Scientist: Which surface does the nanobody cover on our target, a LysR family transcriptional regulator from Gammaproteobacteria?

The target sequence, possibly a single domain: MLEQQSTLALLQSFEIAARHMSFTLAAKELNLTQGAMSHRIRQLEALLGFRVFIRMTRKLVLTVEGERLLLTLSPSLRAINAEVEDIRSQSLCCDQLILATVLDCM

The starting nanobody: QVQLAETGGGLVQPGGARTLSCAASESIERALALGWYRQAPGKPRELVAEITSSGATKYGDSLKGRFTISRDNAANTVNLQMNNLAPEDTALYYCNAWLWKDDPLLQYWGQGTQVTVSS

Structure prediction before any mutation:
């Protein structure tokens, strides 16, 4: 598997980078180098056809397009993660009380 | 835990002006977006104005030119200047903020302030 990241993985990288407003800090969270994080953002921008960041001396800022995308993206990723966790909890937890059988939730 | 408190509502005559203010219990400096929404009885809630971290503004379809959103990071407030008010502007006006709280970006709402334009 060479360097191709799924569009979703690139969007997740963008969301993390936007939360930190720092490629160095976002890269640390993802166990990547700063260079690898920067490359993912460039890949995303190429796929999207627009920039999501402006790199300025000593700071990173969102473009208007990046802000618009993030307002939809961040809550959508959170909703997806919440649904996955809800499903996992139902599979592993004894909160299902349809039967009188007791299972320990853990 | 973020509190948004709207002020400035009340009764106003047609053609009048009114400034709504929203005070936040936490810093709005890193807010991705701040805005005002309104809801009239029996109607869906609608966007009035939004201002983003870059300063970009967006207004509801028929509201541009009459309403102006601004933010004051020092006062920790977001304001809505409303001019040339008409009876159709009567609604409950809500403050809204998108903030990074404990990492996730979350949306917060105030309780709303009533603006009533009487003829």

Colleague: A mostly helical face, where target L70, L71 and P75 form a nonpolar patch bordered by R19, E67, R68 and R78. Numbering is sequential along each chain, with no antibody scheme. Every structure, and every verdict on whether binding rises, falls or holds, is computed rather than measured.

Scientist: Binder T52, in CDR2, rests against target E67 and hydrogen-bonds to it. Would you expect T52Y to destabilise the complex?

Colleague: No, predicted stability stays about the same, so the starting design remains the current lead. The tyrosine lies against target E67 and L71 without that hydrogen bond, and binder R30 loses its bond to the target's R19 backbone. Added packing may offset the losses.

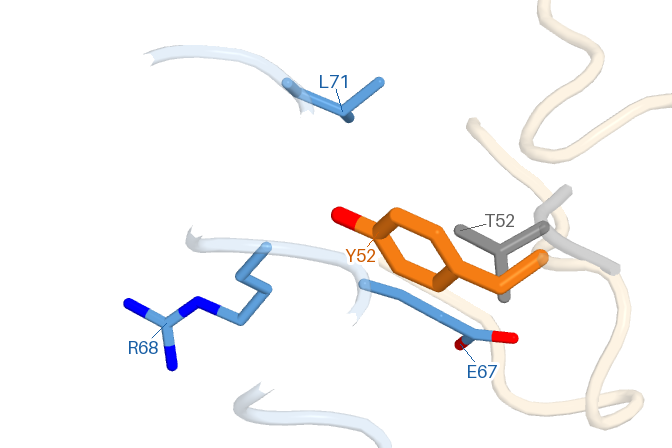
T52Y beside target E67, R68 and L71, with the old side chain gray, the new one orange and target residues blue. The close-ups each come from a single predicted structure, whose polar contacts are dashed; the text counts only contacts that most of the models share.

Scientist: In CDR3, binder W100 sits on target A18 and R19. Does W100Y give better affinity than the current lead has?

Colleague: No, predicted affinity is poorer. The candidate cannot be placed reliably, so its contacts are unknown. Tyrosine may cover too little of the surface that tryptophan spans.

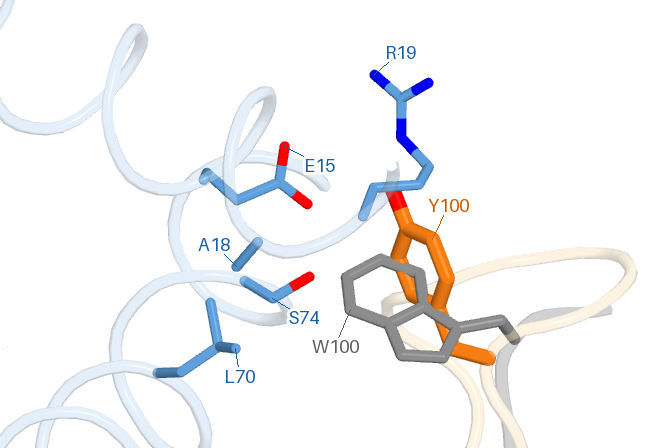
W100Y laid onto the earlier design's pose, near target A18, R19 and L70.

Scientist: Binder E50 grazes target L71, while S53 and S54 hydrogen-bond to target E67. Should E50W+S53Y+S54R be avoided?

Colleague: Yes, predicted binding drops, and no dependable binding position emerges. Bulky replacements could disrupt the bonds to E67, but no single change can be blamed.

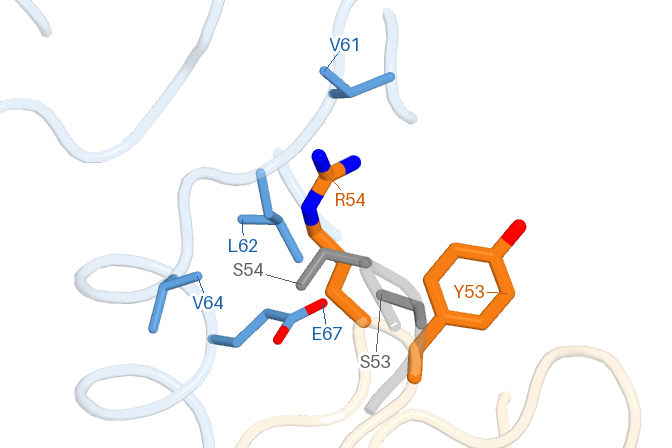
S54R and S53Y near target L62, V64 and E67.

Scientist: Binder T52 bonds to target E67, K58 has no consistent partner, and P104 just brushes target R78. Is T52Y+K58R+P104Y likely to destabilise the complex?

Colleague: No, it is likely stabilised, and this candidate becomes the current lead. Y52 lies against target E67 and R68, R58 meets R68 despite their like charges, and Y104 rests on R78. Binder L105 gains contact with target L70 and a backbone hydrogen bond to R78, while binder R30 loses its bond and L106 loses its packing. Since T52Y alone is neutral, the gain probably needs one or both of the other changes.

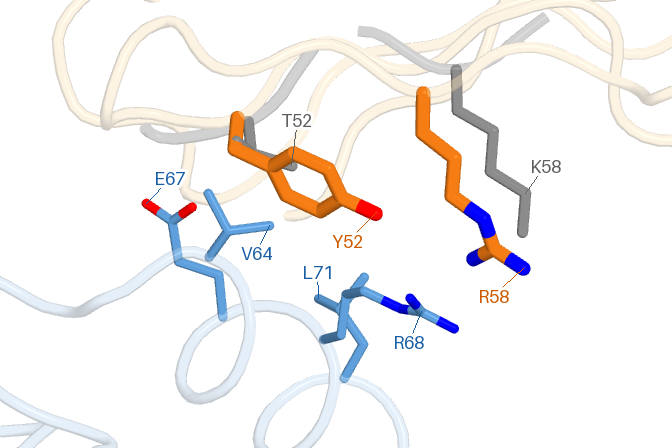
T52Y and K58R near target E67, R68 and L71.

Scientist: Binder W100 and D103 both touch target R19, with D103 now forming a salt bridge. Does W100R+D103E improve affinity?

Colleague: No, computed affinity is poorer. R100 still touches R19 but brings positive charges together, and E103 hardly reaches it. Repulsion and the lost salt bridge could both contribute.

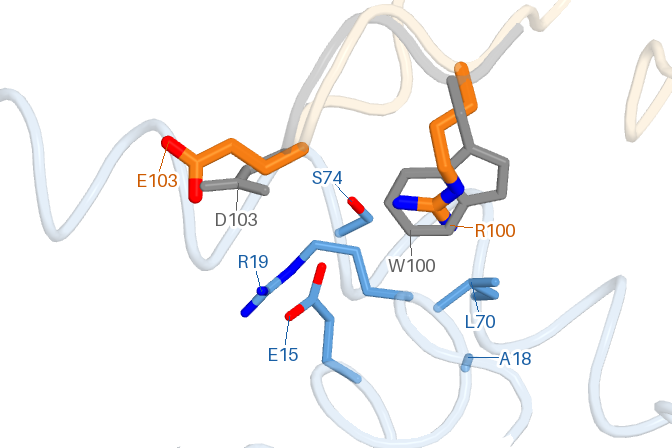
W100R and D103E near target E15, A18 and R19.

Scientist: Binder Y52 contacts target E67 and R68, and R58 lies against R68. Is Y52W+R58D one to avoid?

Colleague: Yes, modelled binding weakens, with no trustworthy placement. Aspartate might seem a natural partner for R68, but any benefit could be outweighed by its shorter reach or the larger ring at 52.

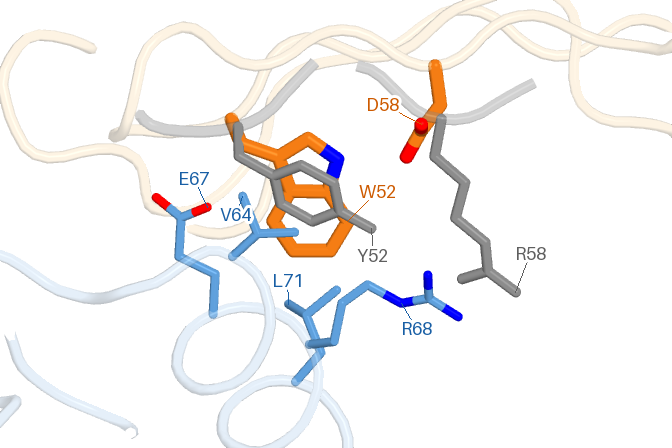
Y52W and R58D near target E67, R68 and L71.

Scientist: Would W100R alone, replacing the binder ring that lies on target R19, destabilise the complex?

Colleague: Yes, it is likely destabilised, and its geometry is uncertain. So the arginine can lower predicted binding without D103E. As with tyrosine, losing tryptophan's broad face may matter, here perhaps compounded by repulsion.

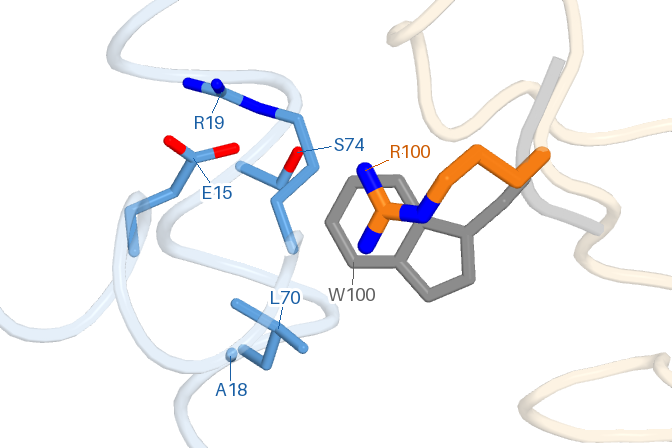
W100R near target E15, A18 and R19.

Scientist: Binder D103 has its salt bridge with target R19, and Y104 rests on R78. Does D103G+Y104E bring better affinity?

Colleague: No, predicted affinity is about equal, so the current lead stays. G103 hydrogen-bonds to R19 through its backbone, E104 touches R78, and binder L106 regains contact with R78. The salt bridge seems dispensable in this combination.

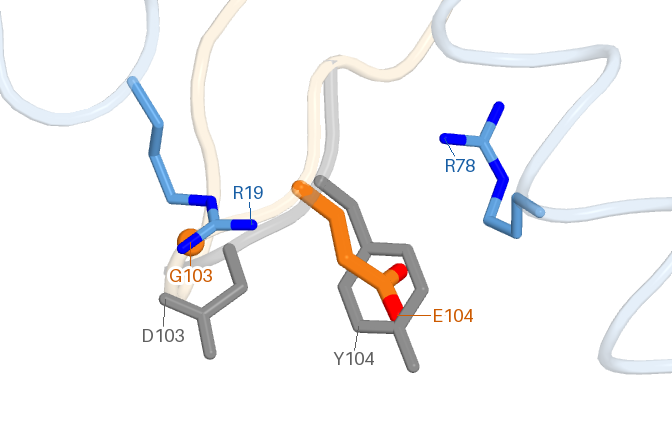
D103G and Y104E with target R19 and R78.

Scientist: In CDR1, binder L32 nestles against target E67, L70 and L71. R58 touches target R68, and W100 touches R19. Should we avoid L32E+R58K+W100D?

Colleague: Yes, predicted binding falls sharply, and no credible arrangement emerges. Two nonpolar side chains become acids, one beside the target's leucines and acidic E67. That could be costly, though the three changes cannot be separated.

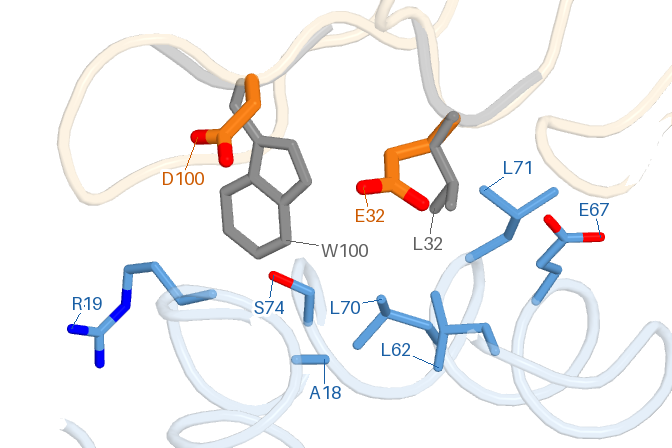
L32E and W100D laid onto the earlier design's pose, near target R19, E67, L70 and L71.

Scientist: Binder S54 hydrogen-bonds to target E67 through backbone and side chain. Would you expect S54P to destabilise the complex?

Colleague: Yes, it is likely much less stable, and the binder cannot be positioned with confidence. Proline has neither a hydroxyl nor a backbone NH, so it probably removes the grip on E67 and may also distort CDR2.

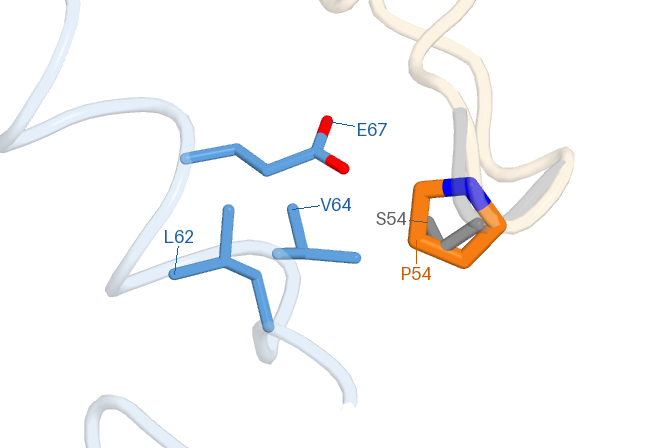
S54P near target L62, V64 and E67.

Scientist: Binder D102 only skims target R19, while Y104 sits on R78. Does D102E+Y104H raise affinity?

Colleague: No, expected affinity is about equal, and neither change is kept. E102 finds no lasting partner, and H104 still rests on R78. A smaller ring apparently serves here.

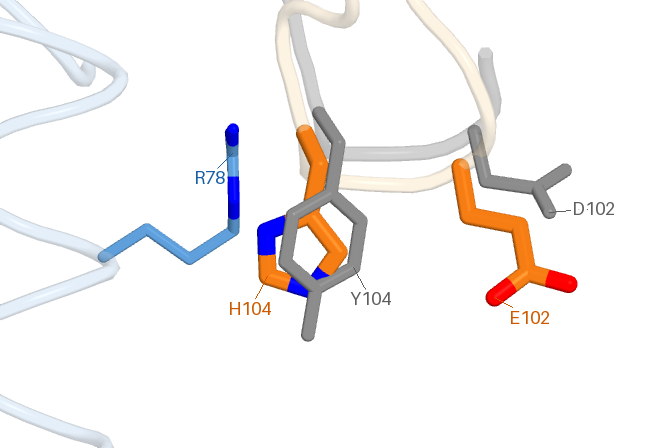
Y104H and D102E, with target R78.

Scientist: Binder D103 pairs with target R19, and L106 makes only marginal contact with R78. Should D103E+L106Q be avoided?

Colleague: No, it boosts predicted binding and becomes the current lead. E103 lies against R19, with a backbone hydrogen bond in place of the salt bridge, and Q106 settles on R78. Binder R30 recovers its bond to the R19 backbone and W100 extends onto target E15 and A18, although L105 loses its bond to R78. The loop may sit better overall, but neither change earns the credit alone.

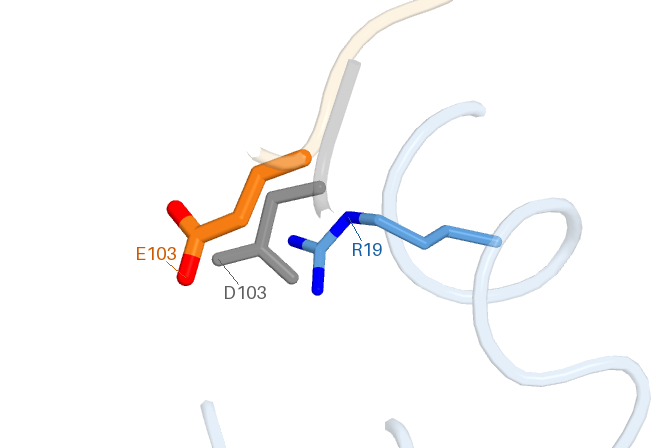
D103E beside target R19.

Scientist: Binder R30 bonds to the target's R19 backbone, W98 covers L71 and P75, and W100 spans E15, A18, R19 and L70. Would R30D+W98Y+W100R destabilise the complex?

Colleague: Yes, it is likely destabilised. D30 has no stable contact, while Y98 keeps L71 and P75. R100 forms a salt bridge with E15 but sits by positive R19 and no longer covers A18 or L70. Elsewhere, binder Y52, R58 and Y104 gain contacts, while L32 and S53 lose some with E67. The result fits the earlier losses at 100, though the other changes may contribute.

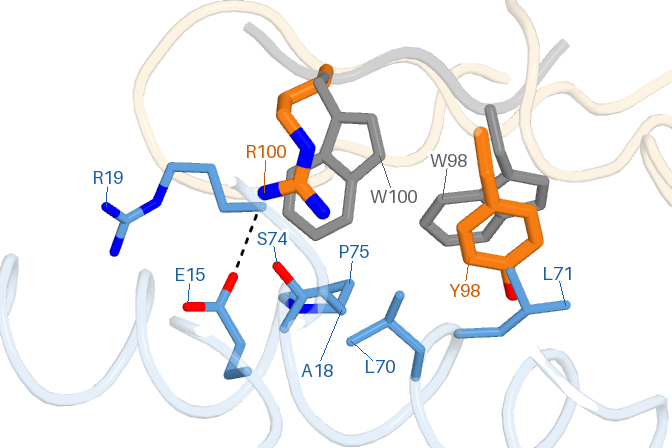
W100R and W98Y near target E15, R19, L71 and P75.

Scientist: Binder S53 bonds to target E67, Y104 touches L77 and R78 and bonds to N81, and Q106 rests on R78. Does S53M+Y104W+Q106H give better affinity?

Colleague: No, modelled affinity is about equal, so the current lead stands. M53 turns to target M21, W104 lies across E15, L77, R78 and N81, and H106 stays on R78. Extra packing may compensate for the lost hydrogen bonds.

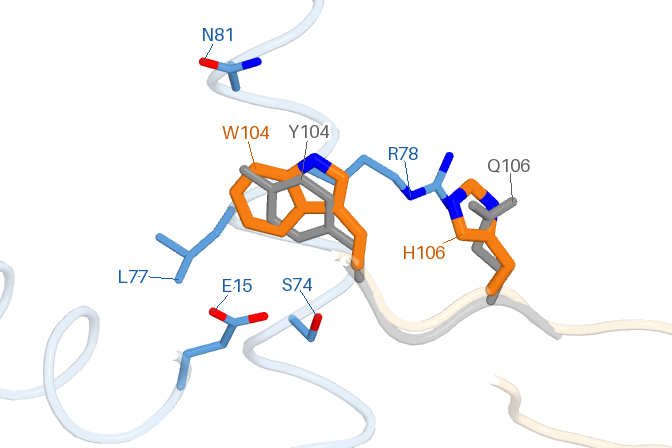
Y104W and Q106H near target E15, L77, R78 and N81.

Scientist: Binder L32 contacts target E67, L70 and L71. Is L32I a change to avoid?

Colleague: No, it strengthens predicted binding and is carried into the current lead. I32 keeps E67 and L71 but leaves L70, so the contacts don't explain the gain. Its branching nearer the backbone might suit the loop's shape.

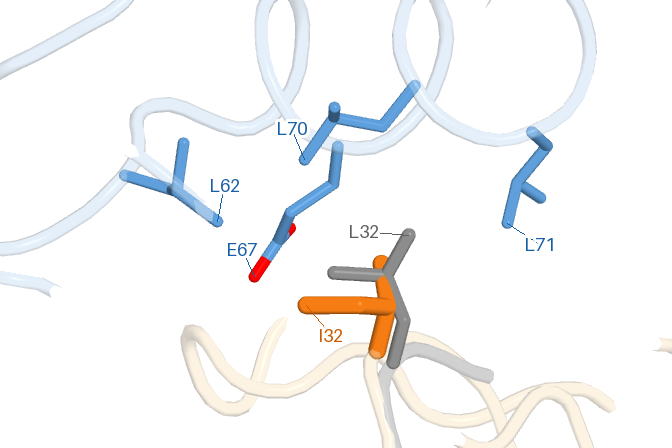
L32I beside target E67, L70 and L71.

Scientist: Binder Y52 lies on target E67 and R68, while L105 touches L70 and S74 and bonds to S74 through its backbone. Would you expect Y52D+L105F to destabilise the complex?

Colleague: Yes, predicted stability falls steeply, with no reliable placement. Aspartate could repel E67, and phenylalanine could crowd the helix. Either or both may be responsible.

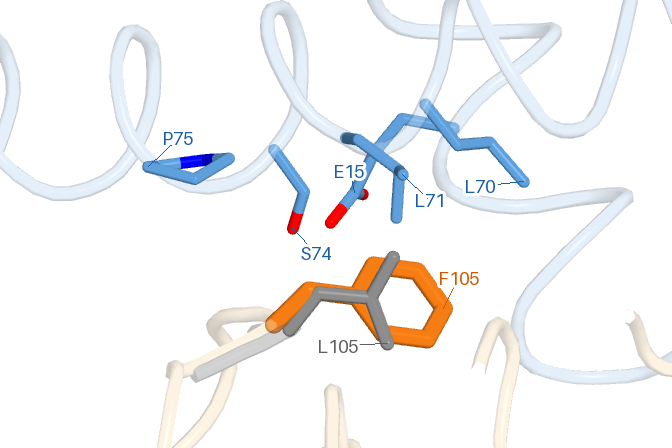
L105F laid onto the earlier design's pose, near target L70, L71 and S74.

Scientist: Which design comes out best overall?

Colleague: The one carrying L32I+T52Y+K58R+D103E+P104Y+L106Q. Its predicted binding is far better than the starting design's, and its interface is modelled with confidence.

Its sequence: QVQLAETGGGLVQPGGARTLSCAASESIERAIALGWYRQAPGKPRELVAEIYSSGATRYGDSLKGRFTISRDNAANTVNLQMNNLAPEDTALYYCNAWLWKDEYLQQYWGQGTQVTVSS

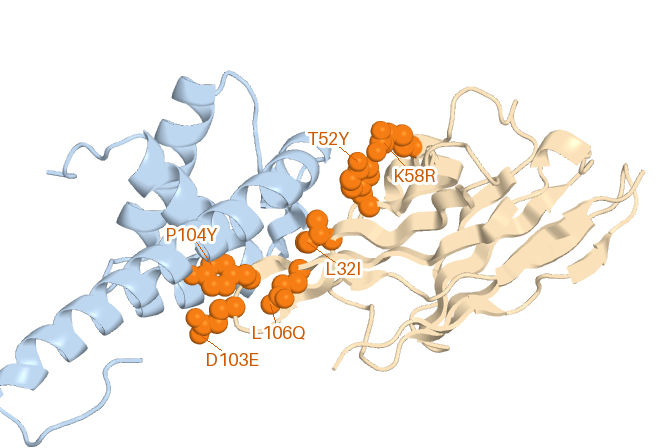
The final complex, with the target pale blue, the binder pale orange and side chains that differ from the start as orange spheres.

Scientist: What does this target want from a binder?

Colleague: The predictions favor nonpolar cover for the central patch: binder I32, A33 and W98 on target L71, W98 also on P75, and L105 on L70 and S74. They favor tryptophan at 100, spanning target E15, A18, R19 and L70, since every candidate replacing it fares worse. Target E67 is held by binder S53 and S54, with Y52 alongside. S54 looks the more important hydrogen-bond donor, as methionine at 53 is tolerated in one combination.

At the edges, binder R30 and E103 hold target R19, while Y104 and Q106 rest on R78, and position 104 accepts varied side chains. The predictions argue against proline at 54 and tyrosine or arginine at 100. Less certainly, because they appear only in combinations, they disfavor acids at 32, 52 or 100, bulk at 54 and phenylalanine at 105.